Biochemist: An arginine stands out on a loop of our target, a peptidoglycan binding-like domain-containing protein from the Parcubacteria group.

The target sequence is MQAGQGSQSQWCHDFYVNLRVGDRGNDVSALQHALNLDLGQIVEETGYFGEDTASAVTGLQEKYRGEILTPNGLRYGTGFAGSSTRKKLNQLYGCGVELPYSTPMPPYPTPYPTPFPTPPPINN

The starting minibinder is MKKFLKRLVKNHREEFKEFFNKYRKELEETDNLSEIFYEIYKSSDSEKGYIFYQVFEGMTPEELRKLMKKIQ

The two are predicted to dock like this:
Amino acid sequence: MQAGQGSQSQWCHDFYVNLRVGDRGNDVSALQHALNLDLGQIVEETGYFGEDTASAVTGLQEKYRGEILTPNGLRYGTGFAGSSTRKKLNQLYGCGVELPYSTPMPPYPTPYPTPFPTPPPINN
Amino acid sequence: MKKFLKRLVKNHREEFKEFFNKYRKELEETDNLSEIFYEIYKSSDSEKGYIFYQVFEGMTPEELRKLMKKIQ
């Protein structure tokens, strides 16, 4: 019973991209929708990953801590929809598409006042 | 956003303590922290590694040293 009963009616989404505070777009809207399906109506589905979305991701991670947090040595959620979080979301709400799973490199931290490289903008 | 980041540090205090113990010398001796942030960048795909990246983004070396003193 590790494969989720992911189909709640006909909505699904495959989460192939890490999602973090500051991200925008359809993947963020889908994340917000999945969080609302799983945790109850908890965030607005704005397509912007704000503090409310990060808190909801934290809640999801803590609900599924045995699969998301414990393997990473964590007691509390991070608010970051990384590979472990996306794997669980895809089990629950994925479309069953058998595409290669790849994780894009996350955005770099801002380098100022450090010499850390500045990443290009990723989304609007 | 600052509220979320403060809670993140509170909840992951042991991970931050471990991080600061590992890099204490570099953090106290130089304002050029590029190697440390590059290491964070390489590890930030995981839920655990990203907690450092998310908190440290935008901090000055002085702000980071202040956080280190609060944790240790």

What surrounds that arginine?

Structural biologist: The target's R20 meets binder helix 3 and forms a salt bridge with binder E57. Helix 1 lies along target Y76 and T78, while helix 2 reaches the target's proline-rich tail. All structures and outcomes here are computed predictions, with no laboratory measurement behind them.

Biochemist: What does Y41M+S46V do in the first trial?

Structural biologist: It is predicted to impair binding. On helix 2, Y41 rests against target M105, Y108 and F116, whereas methionine keeps only F116. Loop position 46 grazes target F80 either way. The binder also moves, and its Y50 loses a hydrogen bond to target R20. We keep the starting design as the parent sequence.

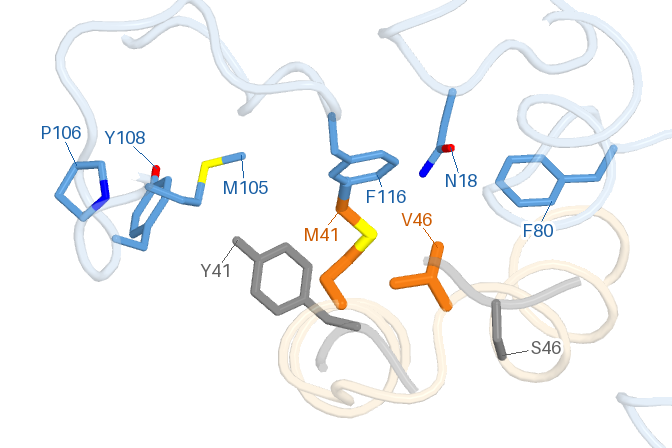
Y41M+S46V near target F80, M105, Y108 and F116, with old side chains gray, new ones orange and target residues blue. These views use one predicted model apiece and draw its polar contacts as dashes; the description keeps to bonds found in a majority of the models.

Biochemist: And N11V+Y41I?

Structural biologist: Predicted binding is weaker. Valine on helix 1 still touches target Y76, but I41 has no lasting contact as the binder repositions. A short, branched side chain probably cannot cover the tail as a tyrosine ring does.

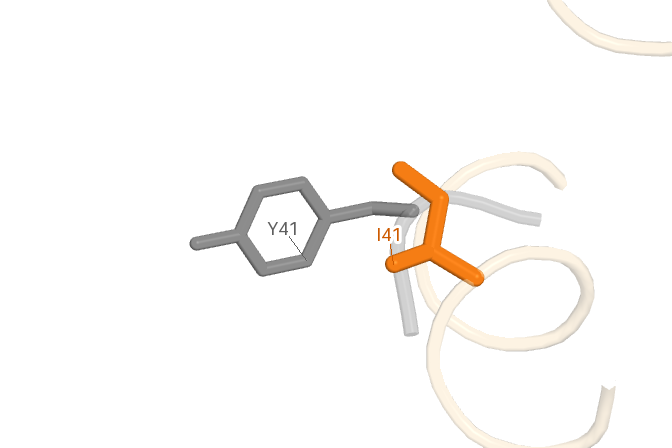
Y41I, with the old binder overlaid on the new pose and no target residue near enough to draw.

Biochemist: How about K2S+S34P+F37Y?

Structural biologist: This is predicted to bind more tightly and becomes the parent sequence. S2, near the binder's amino terminus, gains a hydrogen bond to target E51. On helix 2, position 34 loses a faint touch on target P115, and position 37 leaves target F116. The new bond may help, but the contacts don't fully explain the gain.

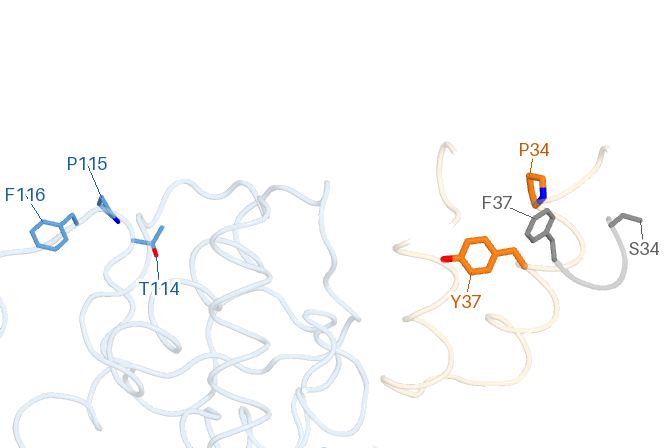
F37Y and S34P beside target T114, P115 and F116.

Biochemist: What comes of L5Y+N11R+Y50F?

Structural biologist: It is expected to be a weaker binder. Y5 on helix 1 reaches target F80, and R11 stays against target Y76. On helix 3, F50 still lies against target R20 and F80, but lacks the hydroxyl that hydrogen-bonded to R20. That could matter, although the binder also shifts and no mutation is isolated.

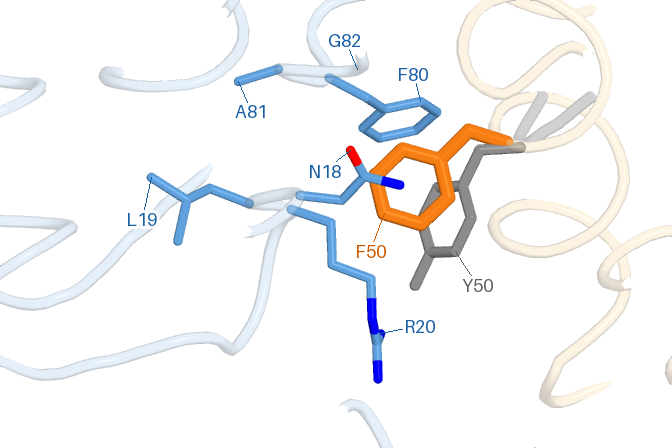
Y50F among target N18, R20 and F80, with the old binder superposed on the new pose.

Biochemist: Next is D31K+I51L+Q54N.

Structural biologist: That is predicted to improve binding, so all three are carried forward. Position 31 stays off the interface. On helix 3, L51 touches target F80 as well as T78. Position 54 trades a hydrogen bond to the target's T78 backbone for one to R20, and nestles against R20 and F80. Binder F4 and L8 also settle onto F80. Better burial of that ring plausibly outweighs the hydrogen bonds lost from binder S2, D45 and Y50.

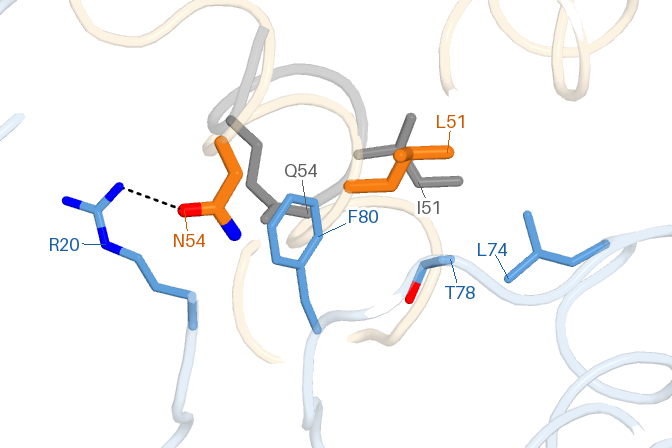
Q54N and I51L near target R20, T78 and F80, with the old binder overlaid on the new pose.

Biochemist: What about Y37L+K48E?

Structural biologist: The pair is predicted to bind more weakly. In the current parent sequence Y37 touches target F116, and leucine loses that contact. Position 48 on helix 3 stays against target L74 despite the charge reversal. The binder moves too, so either mutation could be responsible.

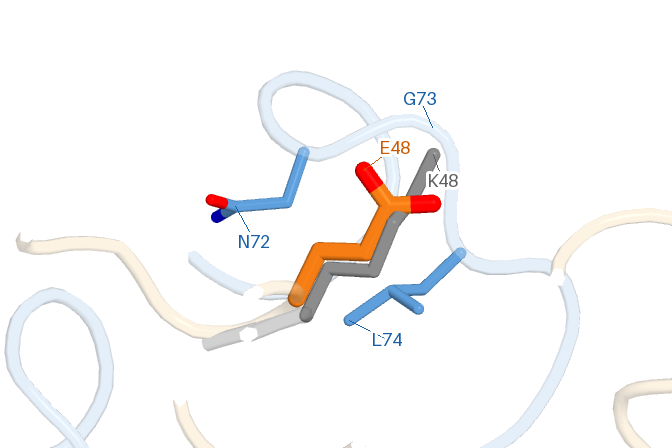
K48E beside target N72, G73 and L74.

Biochemist: And L8V+Y38F+Y50K?

Structural biologist: Predicted binding is much weaker. L8 on helix 1 covers target T78 and F80, which the shorter valine only brushes. Y38 on helix 2 touches target P115, but phenylalanine does not. Y50 now lies among target N18, L19, R20, F80, A81 and G82, and lysine gives up L19, A81 and G82. It also brings positive charge near R20, which is probably unfavorable.

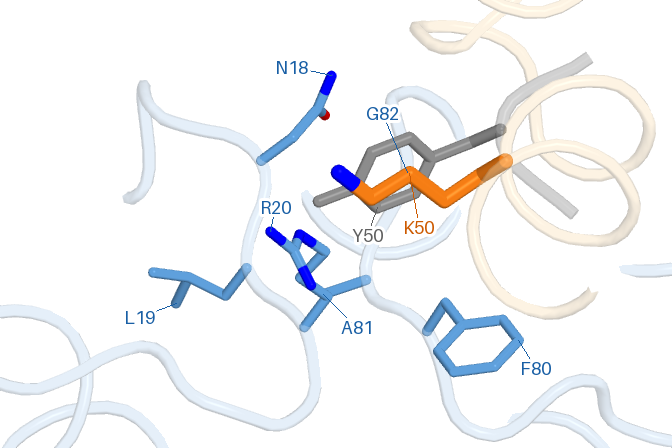
Y50K amid target N18, L19, R20, F80, A81 and G82.

Biochemist: How does Y37M+D45Y+S46H fare?

Structural biologist: It is predicted to impair binding. Methionine only skims target F116, where tyrosine made fuller contact. In the binder loop, position 45 keeps its backbone hydrogen bond to target S83, and position 46 remains marginal to target N72 and S83. The lost ring at 37 may contribute, as may a change in the binder's placement.

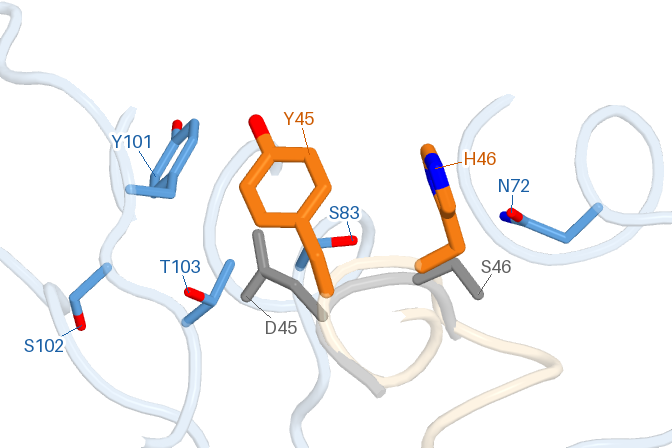
D45Y and S46H near target N72, S83 and T103, with the old binder superposed on the new pose.

Biochemist: What happens with K48L+Y50H?

Structural biologist: This is expected to be a far weaker binder. Leucine merely grazes target L74, which lysine lay against, presumably using its long hydrocarbon stem. H50 retains only target N18 and F80, suggesting that a smaller, more polar ring fills the site poorly.

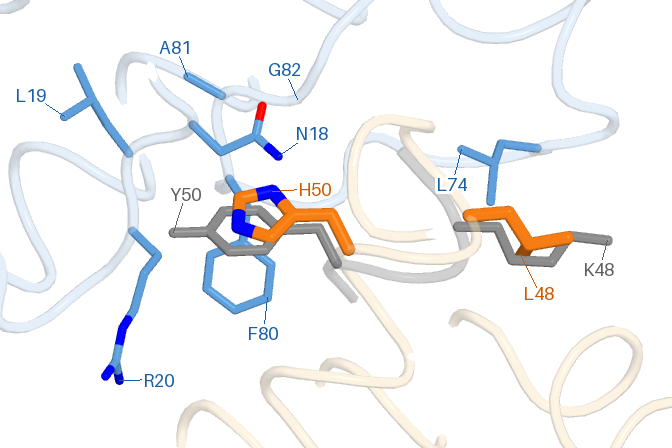
Y50H and K48L with target N18, R20, L74 and F80.

Biochemist: And N11R+F20L?

Structural biologist: Predicted binding is stronger, and this becomes the parent sequence. R11 touches target Y76, as asparagine did, while binder position 20 on helix 1 stays clear of the target. The binder resettles, with salt bridges from its R7 to target E51 and its E15 to target R75, and its E14 also leans on R75. The benefit may therefore be indirect. N11R appeared in an earlier losing combination, so I can't credit it alone.

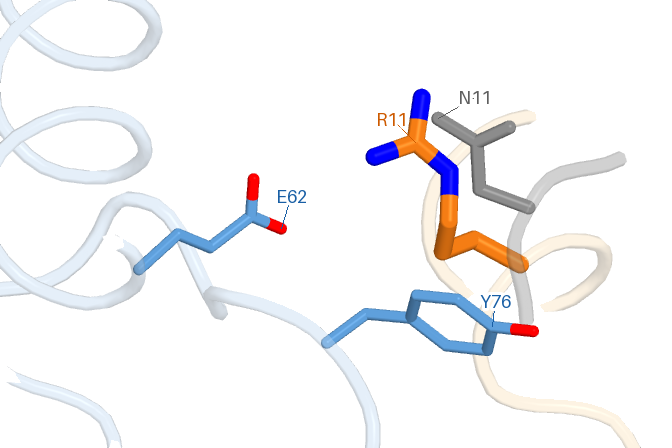
N11R near target E62 and Y76.

Biochemist: What does E15Q+I40W+G58I give?

Structural biologist: It is predicted to bind much more weakly. Neutral Q15 on helix 1 forfeits the salt bridge to target R75. I40 on helix 2 touches target P109, but the bulky tryptophan finds no stable partner. G58, in the loop after helix 3, has a backbone-to-backbone hydrogen bond with P109 that isoleucine loses. The binder's R7 salt bridge goes too.

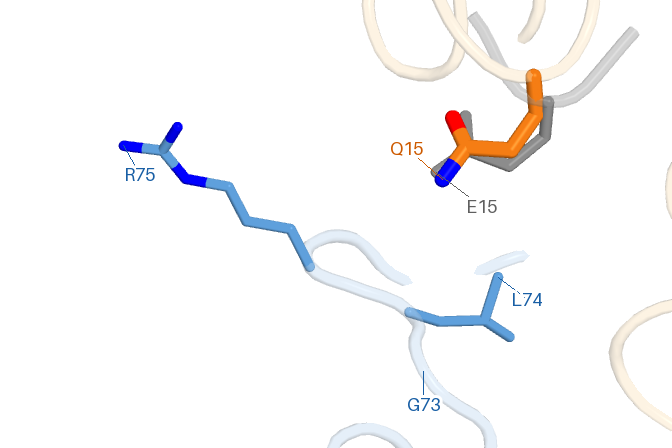
E15Q beside target G73, L74 and R75.

Biochemist: How about Y37L+G58A?

Structural biologist: These are predicted to impair binding. Y37 now lies along target P109, T110 and P111, whereas leucine touches Y112 instead. Alanine loses the backbone bond to P109, and binder Y38 and I40 let go of the tail. Aromatic rings stack well on prolines, and glycine may allow a close approach that even a methyl group hinders.

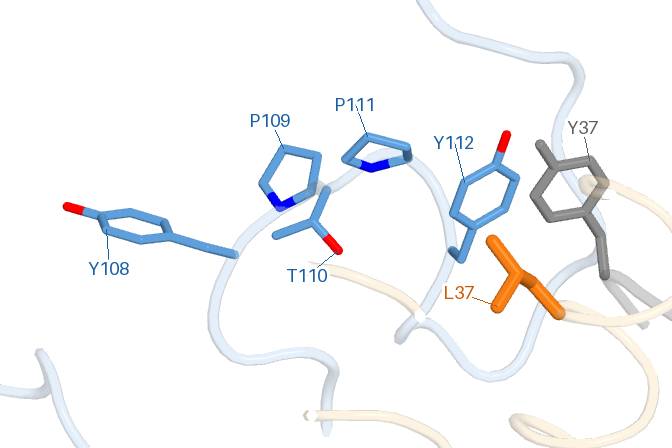
Y37L along target P109, T110, P111 and Y112.

Biochemist: And Y41I+N54R?

Structural biologist: Predicted binding is far weaker. Y41 contacts target M105, Y108 and P109, while isoleucine only brushes M105 and T110. R54 remains against target R20 and F80, but replaces the hydrogen bond to R20 with a nearby like charge. Lost packing and repulsion probably both count, despite a new salt bridge from binder D45 to target R86.

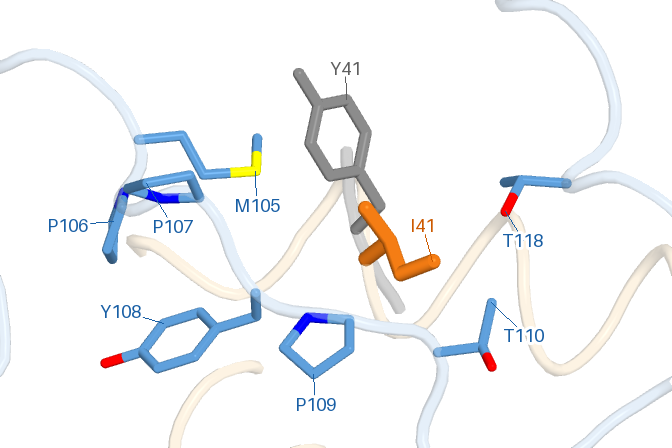
Y41I near target M105, Y108, P109 and T110.

Biochemist: What about Y37I+S44Q?

Structural biologist: It is expected to be a weaker binder. I37 leaves target P109 through P111 for Y112 and F116. At the end of helix 2, Q44 gives up serine's contact with target P106, touches M105, and hydrogen-bonds to N18 and Y108. Those gains apparently don't compensate, since binder I40 and Y41 both lose P109.

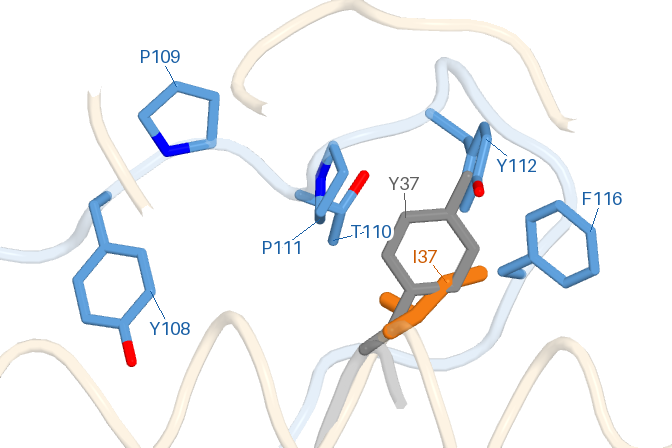
Y37I with target P109, P111, Y112 and F116.

Biochemist: Then Y37L+N54Q?

Structural biologist: That is predicted to impair binding severely. L37 makes no persistent contact, and binder Y38 and I40 lose target Y108 and P109 as the binder moves. Q54 keeps the hydrogen bond to target R20 and the contact with F80, so its own contacts don't explain the drop. Its extra length might alter how the binder sits.

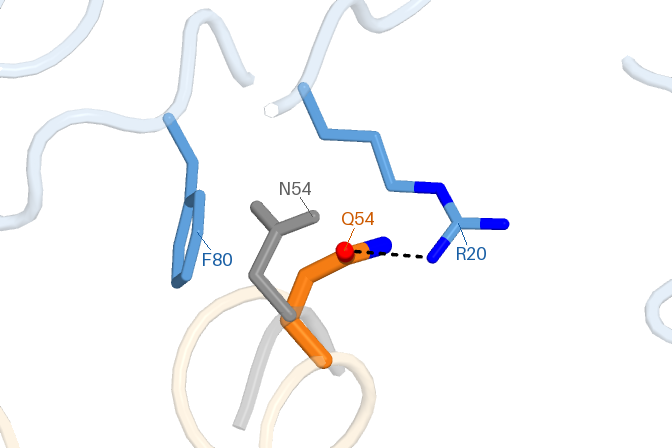
N54Q beside target R20 and F80, with the old binder overlaid on the new pose.

Biochemist: What follows from Y50K+Y53L?

Structural biologist: It is predicted to bind far more weakly. K50 is left just grazing target N18. Y53, also on helix 3, lies against target P106, P107 and P109 and hydrogen-bonds to the P107 backbone, all of which leucine loses. Helix 2 sheds tail contacts as well, so these tyrosines may help hold both regions together.

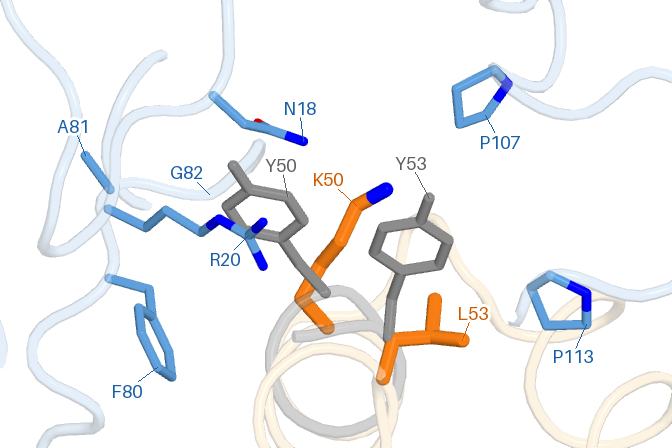
Y50K and Y53L near target N18, R20, F80 and P107.

Biochemist: And E15W+Y37F+N54Y?

Structural biologist: Predicted binding is much weaker. The mutations remove the charge that pairs with target R75, the hydroxyl of the ring lying along target P109, and the amide that bonds to target R20. No reliable arrangement of the complex emerges, so I can't describe new contacts or apportion the loss.

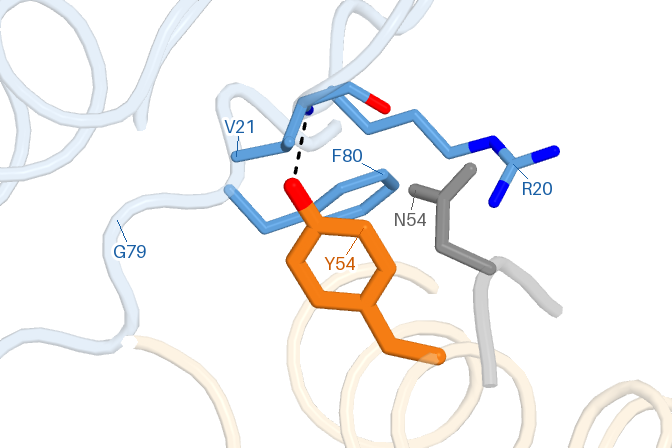
N54Y near target R20, V21, G79 and F80.

Biochemist: Which design comes out best overall?

Structural biologist: The one from the tenth trial, carrying K2S+N11R+F20L+D31K+S34P+F37Y+I51L+Q54N. It is predicted to bind far more tightly than the starting design, with a confidently modelled interface.

Its sequence is MSKFLKRLVKRHREEFKEFLNKYRKELEETKNLPEIYYEIYKSSDSEKGYLFYNVFEGMTPEELRKLMKKIQ

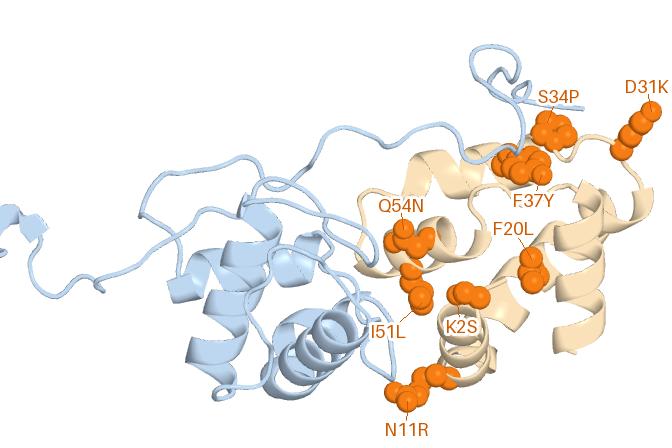
The whole final complex, with the target pale blue, the binder pale orange and side chains differing from the start as orange spheres.

Biochemist: So what does this target want from a binder?

Structural biologist: The predictions favor hydrophobic cover for target F80, supplied by binder F4, L8, Y50 and L51. Around target R20 they favor tyrosine at 50, a short amide at 54 and an acid at 57. Helix 1 offers complementary charges, R7 for target E51 and E15 for target R75, while R11 and H12 lie against target Y76. Binder E47 hydrogen-bonds to target Q61, T85 and the backbone from G82 to T85, though no trial varies it.

For the proline-rich tail, the predictions favor tyrosines at binder positions 37, 38, 41 and 53, with glycine at 58. They argue against replacing those rings with aliphatic side chains, putting positive charge beside target R20, removing the acid at 15, or enlarging 54 or 58. Since every trial combines mutations, these preferences are inferences, best supported where losses recur, at 37, 41, 50 and 54.